How does a binder grip a β-sheet surface made largely of small aliphatic side chains, with a few polar and charged groups among them? It has to cover the nonpolar carbon closely while leaving the polar groups a partner or access to water. Here a nanobody faces that problem on a bacterial arginine repressor. The structures and binding effects described below all come from computation, and none has been measured.

Target sequence: MCFYAHSYIFIQSDRRSSVLRSRRLALLAQLLGEHRYSSQEELVRALARTGAAVTQATLSRDLRSLGVGKRPDASGHPVYELPGPAIESLDRERQMLDLKTFVNEVRVAQNLVVVKTPPGHGSAVARAIDLMDFTGAVGSVAGDDTVLVVTEDLSAARRFRRRLDGIAGSLAGSAK

Starting nanobody: EVQLVESGGGLVQAGGSLRLSCVASGITLSNNILAWYRQPPGNERDWVATIFQSLAFYADSVKGRFTVSRDNAKNTLYLQMNSLEPEDTATYYCWDLSREIWGQGTLVTVSS

This is the structural model for those sequences.
């Protein structure tokens, strides 16, 4: 499964330059995660090989946008390093898209939250729910079109449903 | 008529064990989501455990001491309670998600 092919599909509202920039930043993040680079020239060449040629000025702005800095490696040579918050931001974008796209209905029954999905999408929604890291969720299990979320009590179940409803936006779900 | 009937409650000393049963009639429990709740005297009903297929989830207060299971051939849900403590004193109820029905409860009293 290609990591960035999934992470960068979207986005609404979008100006064409925003889409192109988002794709470029994804490629840059992937390169930084897979390889070591010590200069911007190396990164420019690597991006050009993927079809995303940029000037050093554009790359410098991109690195600032991702919060990329240099750290000495074991030999003392500075290398570019993608910070953990930028990785988390990309994961959250994928999480939000999956929840917006595949949550059909959310129902509360006691401390349980029952989430309906299209057939075949239960696992993707369950992964997105796990990334929410909701305090009060005890665990979840996915079927083909359903995710069961077990929470610690009814109050937690109701809070969880409200958060999902806010993300999905289009749920006409019956709250209990 | 659909009914859930709990049994197996009683008086037990701290550190002891009990096994509760919940027998269903009028409904098949297989592949359903089933749970145990308890209501301590003078308090709200609290979640204890949930089971779906072979997966079980437990409240932190009972994890490691209680085990939920079911026997589909007997249409029965079980709660094995070990290392009982006085705070486990409560009426215990089984519950089924598909019909959202409760049993009548079985009283467990744990003495110090």

Residues are numbered sequentially along each chain, without an antibody numbering scheme. Each trial alters the parent, meaning the best design so far.

## Trial 1

What happens when the binder takes Phe52Met in CDR2 and Trp95Phe in CDR3?

Predicted affinity decreases sharply. In the parent, Phe52 rests on target Val141, and Trp95 spans target Ala109, Gln110 and Leu112. The variant cannot be placed reliably, so its contacts are unknown. Reduced aromatic surface is a plausible cause, at either position.

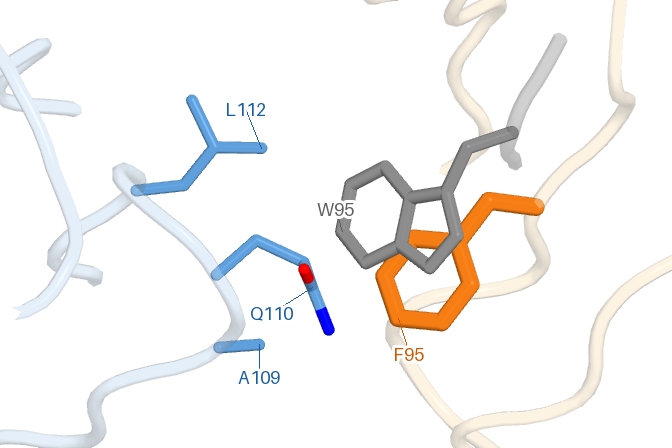
Trp95Phe beside target Ala109, Gln110 and Leu112, with the old side chain gray, the new one orange and target residues blue. In every panel, a dashed line is a polar contact in that particular model; a bond that most other predictions lack is treated as absent in the text.

## Trial 2

How do Phe57Leu in CDR2 and Leu97Ile in CDR3 fare?

The pair is inferior by the score. Phe57 covers target Val138, Gly139 and Val150, whereas leucine meets Ser140, Val141 and Val150. Ile97 settles against target Ala109 and Leu112, which Leu97 only grazes. Binder Ile33 and Phe52 also gain contacts, with target Val114 and Thr146 respectively, so touching more residues does not ensure a better prediction.

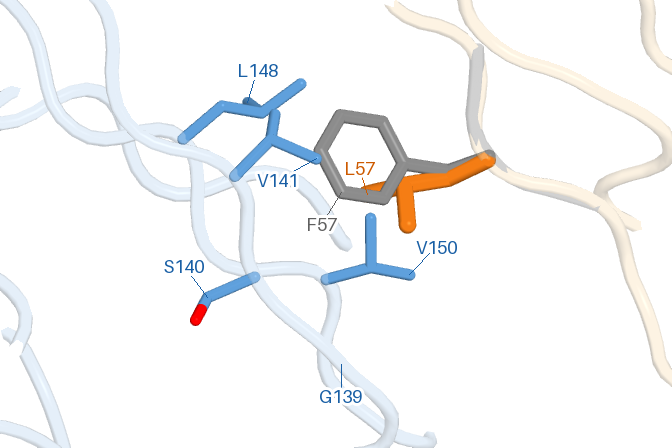
Phe57Leu near target Ser140, Val141 and Val150, with the old binder laid onto the new pose.

## Trial 3

What does Phe52Ile do alongside Trp95Phe?

Predicted affinity decreases steeply. No dependable pose shows what replaces the packing of Phe52 on target Val141, or of Trp95 on target Ala109, Gln110 and Leu112. Trp95Phe is shared with trial 1, but both variants also lose the ring at position 52.

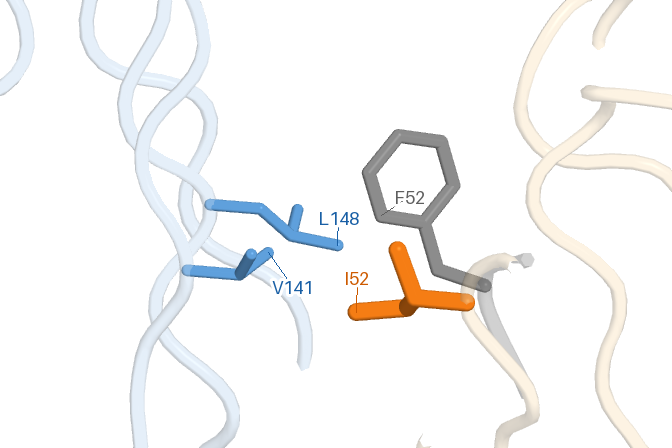
Phe52Ile beside target Val141 and Leu148.

## Trial 4

What follows from Ile33Leu in CDR1 and Tyr58Ile in CDR2?

The design is far inferior by the score. Residue 33 moves from target Leu148 to Leu112, and residue 58 loses a faint contact with target Val138. Binder Asp60 also comes near target Glu152. Both the altered packing and repulsion between these acids may contribute.

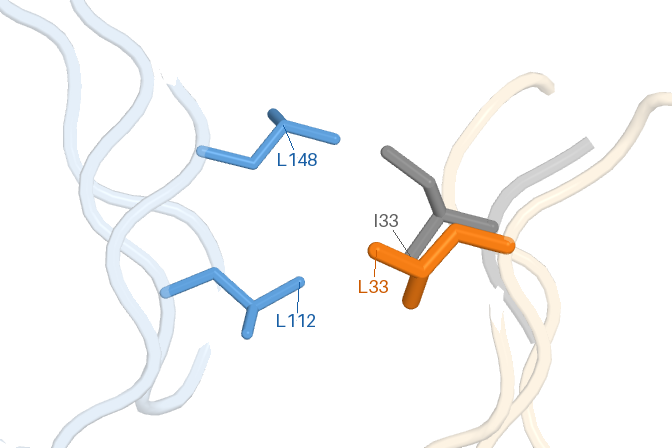
Ile33Leu with target Leu112 and Leu148.

## Trial 5

How does the binder respond to Tyr58Thr with Glu100Gln in CDR3?

Predicted affinity is about unchanged, and the parent stays. Glu100 forms a salt bridge with target Arg107, while neutral glutamine only brushes Arg107 and Ala109. Thr58 gives up tyrosine's light touch on target Val138. Neither interaction appears essential in this parent.

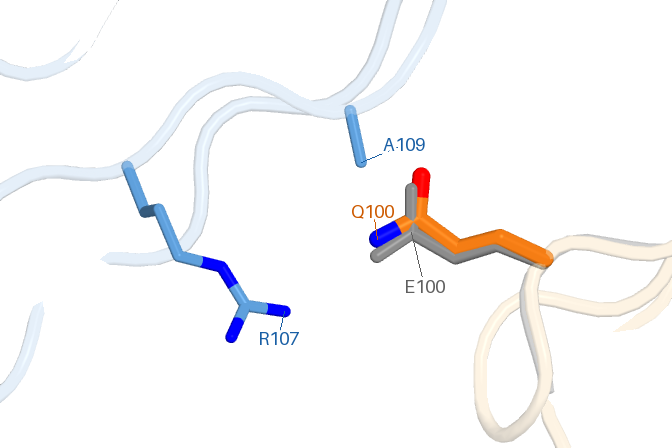
Glu100Gln near target Arg107 and Ala109, with the old binder laid onto the new pose.

## Trial 6

What comes of Leu55Val in CDR2 with Trp95Lys?

A large decrease in predicted affinity follows. The parent's Leu55 touches target Val141, and its Trp95 covers target Ala109, Gln110 and Leu112. A flexible, charged lysine is probably a poor replacement for that broad ring, though the variant's pose is too uncertain to tell.

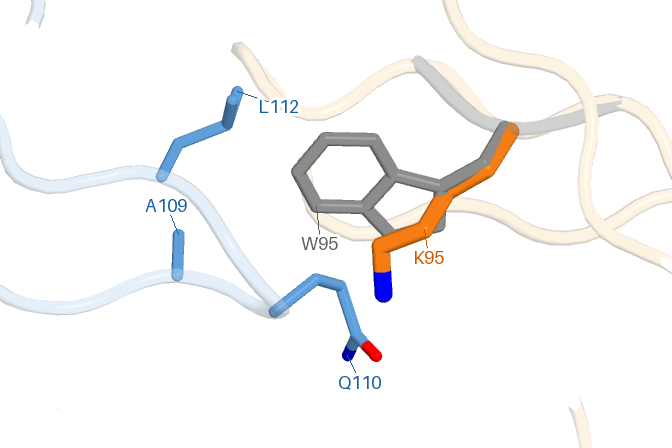
Trp95Lys near target Ala109, Gln110 and Leu112, with the variant laid onto the parent's pose.

## Trial 7

What if Ile33Leu is paired with Leu97Gly?

By the score, this is far inferior. In the parent, Ile33 meets target Leu148, and Leu97 lies loosely over target Arg107, Ala109, Leu112 and Val114. Glycine removes that side chain and may loosen CDR3, but there is no trustworthy pose, and either substitution could be responsible.

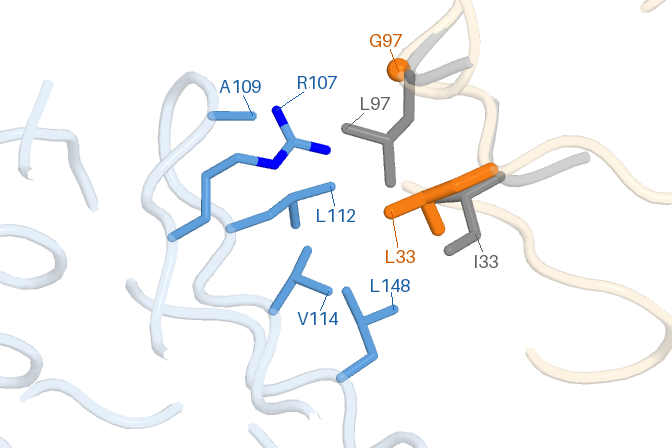
Ile33Leu and Leu97Gly laid onto the parent's pose, near target Arg107, Leu112, Val114 and Leu148.

## Trial 8

How does Ile33Leu perform with Phe52Tyr?

Predicted affinity decreases greatly. The original residues contact target Leu148 and Val141, respectively, and the variant has no reliable placement. Shifting a methyl branch and adding a hydroxyl could each disturb this nonpolar patch.

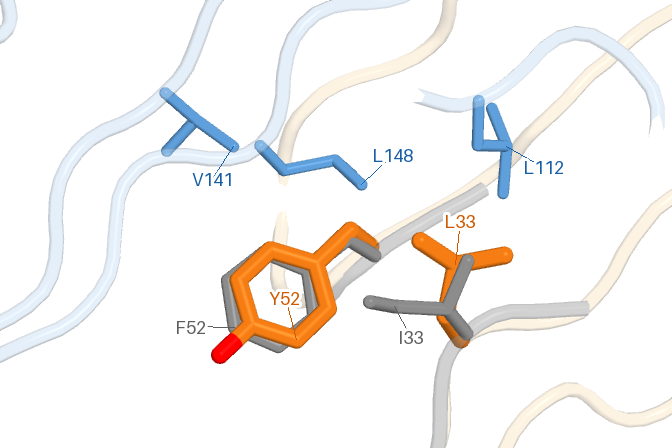
Ile33Leu and Phe52Tyr with target Leu112, Val141 and Leu148.

## Trial 9

What is the effect of Thr50Ile in CDR2 with Leu97Phe?

Predicted affinity increases, and both substitutions are carried forward. Thr50 scarcely reaches target Leu112 and Val150, whereas isoleucine packs against both. Phe97 turns leucine's glancing contacts with target Arg107, Ala109, Leu112 and Val114 into close packing, and its backbone hydrogen-bonds to Arg107.

Elsewhere, binder Phe52 gains target Thr146 and Leu148, while binder Phe57 exchanges target Val138 for Ser140. Fuller coverage of the nonpolar sheet probably explains the gain, although neither substitution is tested alone.

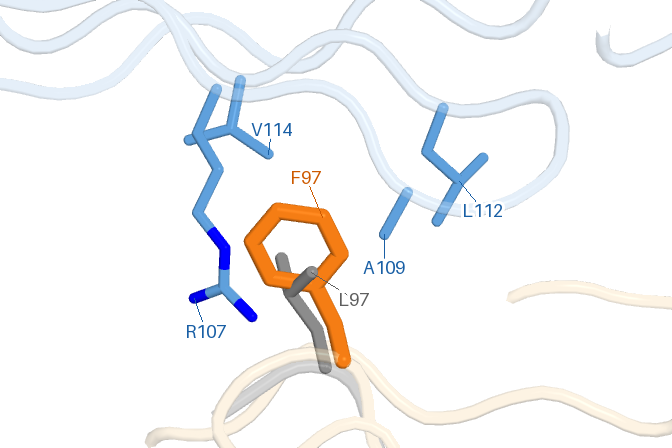
Leu97Phe over target Arg107, Ala109, Leu112 and Val114, with the old binder laid onto the new pose.

## Trial 10

What does Leu55Asn do on its own?

It is superior by the score and joins the parent. Both leucine and asparagine lie against target Val141, so the contacts do not explain the improvement.

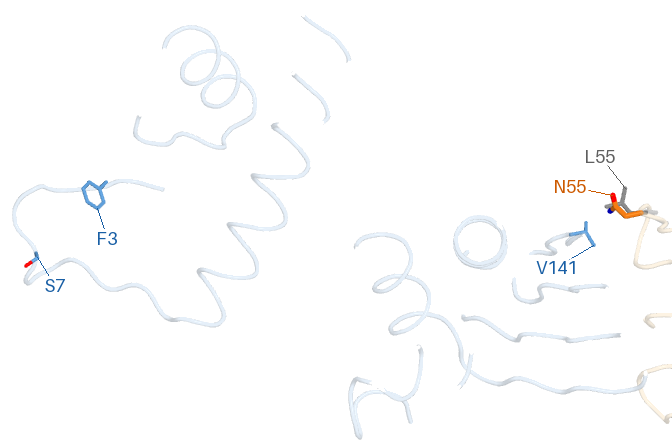
Leu55Asn with target Phe3, Ser7 and Val141.

## Trial 11

Where do Asn32Met in CDR1 and Phe52Trp take the design?

Predicted affinity increases, making this the new parent. Trp52 keeps phenylalanine's contacts with target Val141, Thr146 and Leu148 and extends to Ala142. Residue 32 has no stable target contact in either form. The larger ring is thus the likelier contributor, but an indirect effect of methionine remains possible.

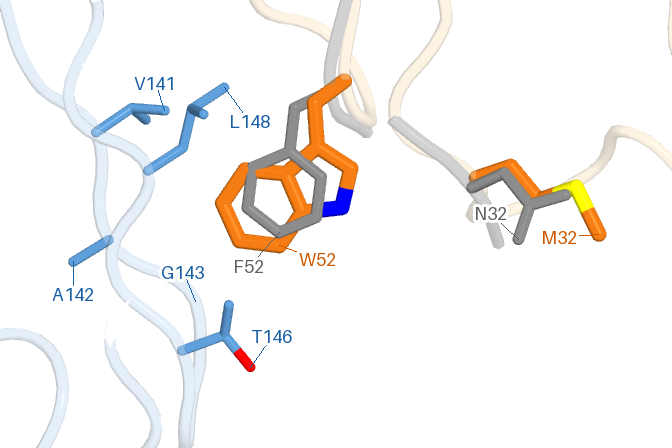
Phe52Trp and Asn32Met, shown with target Val141, Ala142, Thr146 and Leu148.

## Trial 12

How does Asn55Ile compare with the parent?

The two are about level by the score, so asparagine stays. Isoleucine touches target Val141 just as asparagine does. Because a nonpolar residue does as well here, polarity alone is unlikely to explain trial 10.

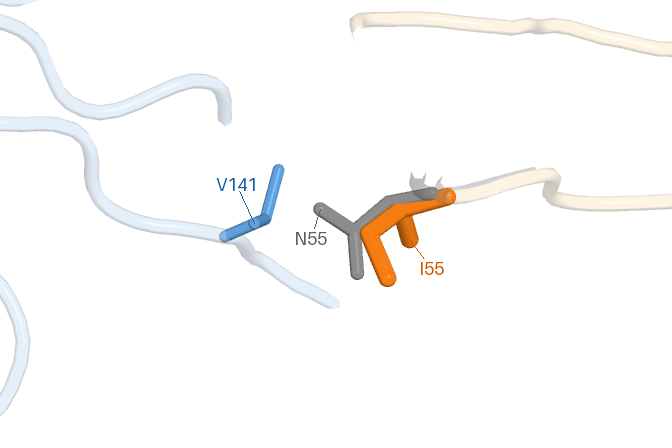
Asn55Ile beside target Val141.

## Trial 13

What results from Ile33Leu together with the reversion Ile50Thr?

Predicted affinity decreases by a wide margin. Leu33 keeps target Leu148 and adds Leu112, while Thr50 keeps target Leu112 but loses Val150. Binder Trp47 also loses the hydrogen bond it makes in the parent to the backbone of target Glu152. Poorer coverage of Val150 may matter, though its effect cannot be separated from that of Ile33Leu.

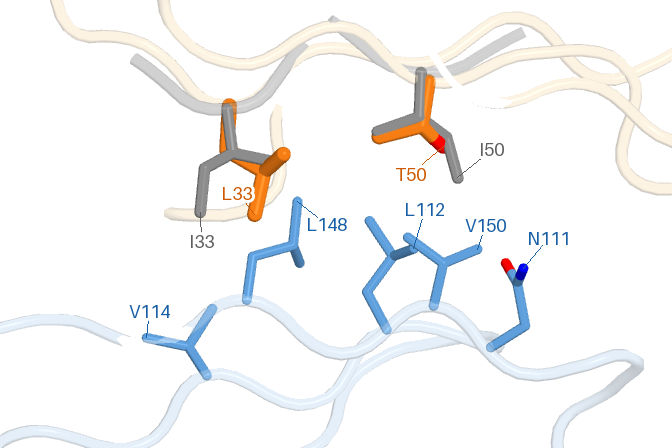
Ile50Thr and Ile33Leu near target Leu112, Leu148 and Val150.

## Trial 14

What about Ile50Met with Phe97Trp?

This combination is far inferior by the score. Met50 retains target Val150 but trades Leu112 for Leu148. Trp97 adds target Val108 to phenylalanine's packing partners, yet the backbone hydrogen bonds from binder residues 97 and 98 to target Arg107 disappear. So does the bond from binder Trp47 to target Glu152. The longer side chains may push these polar partners out of alignment.

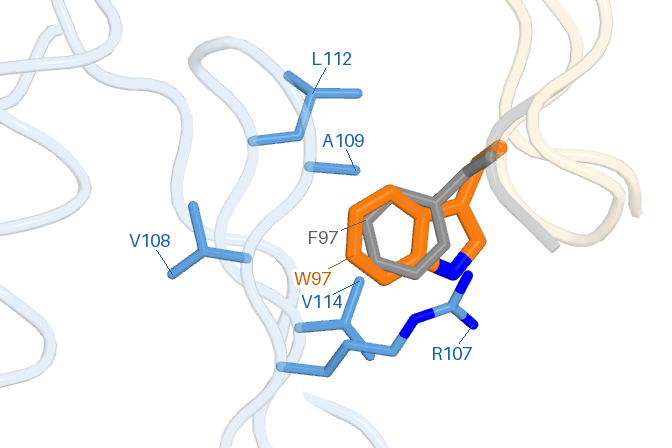
Phe97Trp over target Arg107, Val108, Ala109, Leu112 and Val114.

## Trial 15

How does Phe57Leu fare with Ser98Asp in CDR3?

Predicted affinity decreases sharply. Asp98 preserves serine's backbone hydrogen bond to target Arg107 and adds a salt bridge to it. Leu57 holds target Gly139 and Val150 but loses Ser140 and Val141. The lost ring may outweigh the new charge pair, or aspartate may carry its own cost in shedding water.

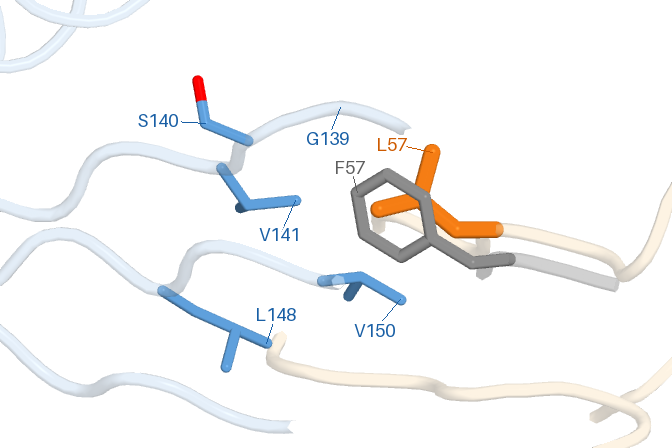
Phe57Leu with target Gly139, Ser140, Val141 and Val150.

## Trial 16

What changes with Trp95Met and Glu100Ser?

The variant is much inferior by the score. Met95 makes no lasting contact where tryptophan covers target Ala109, Gln110 and Leu112. Ser100 offers a hydrogen bond to target Arg107 in place of glutamate's salt bridge and its packing on Ala109. Binder Ser98 loses its backbone bond to that arginine. Since trial 5 tolerates losing the salt bridge, removal of tryptophan is the stronger suspect.

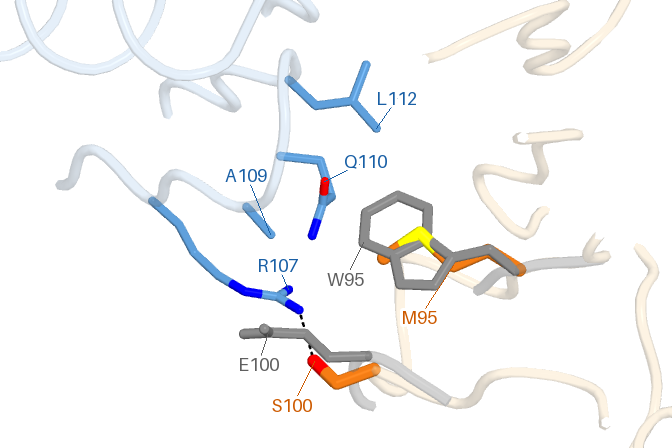
Trp95Met and Glu100Ser near target Arg107, Ala109, Gln110 and Leu112.

## Trial 17

What is the effect of Asn55Ser alone?

Predicted affinity holds roughly steady, and the parent is retained. Serine keeps asparagine's contact with target Val141, suggesting that a small side chain suffices here.

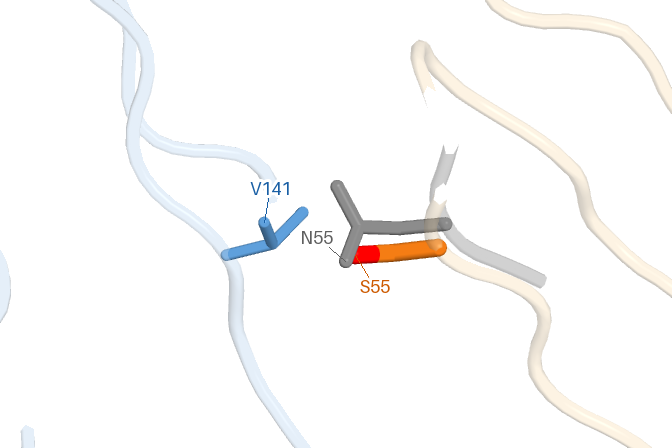
Asn55Ser beside target Val141.

## The resulting design

Which design is best overall?

It is the one from trial 11, which is far superior to the start by the score and has a confidently predicted interface. It carries Asn32Met, Thr50Ile, Phe52Trp, Leu55Asn and Leu97Phe.

Final nanobody: EVQLVESGGGLVQAGGSLRLSCVASGITLSNMILAWYRQPPGNERDWVAIIWQSNAFYADSVKGRFTVSRDNAKNTLYLQMNSLEPEDTATYYCWDFSREIWGQGTLVTVSS

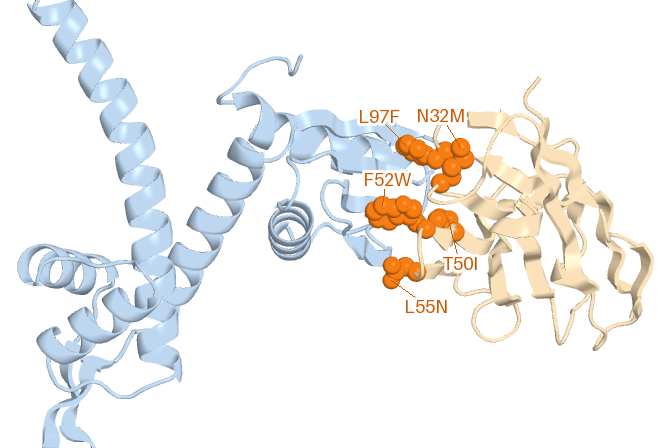
The final complex, with the target pale blue, the binder pale orange and side chains that differ from the start as orange spheres.

What does this target want from a binder?

The predictions favor broad aromatic side chains over the sheet: Trp52 on target Val141, Ala142, Thr146 and Leu148, Phe57 on target Gly139 to Val141 and Val150, and Trp95 and Phe97 around target Ala109 and Leu112. Branched aliphatic residues complete the cover, with Ile33 on target Leu148 and Ile50 on target Leu112 and Val150.

The favored model also keeps backbone hydrogen bonds from binder residues 97 and 98 to target Arg107. In the binder's framework, which no trial alters, Tyr37 and Trp102 lie against target Gln110, Tyr37 bonds to target Asn111, and Trp47 bonds to the backbone of target Glu152. Salt bridges to Arg107 appear less important, and binder position 55 accepts asparagine, isoleucine or serine about equally.

The predictions argue against shrinking Trp95 or Phe57, putting leucine at position 33, or enlarging positions 50 and 97 together to methionine and tryptophan, though each warning rests on paired substitutions. They favor close nonpolar packing that leaves the surrounding hydrogen bonds intact.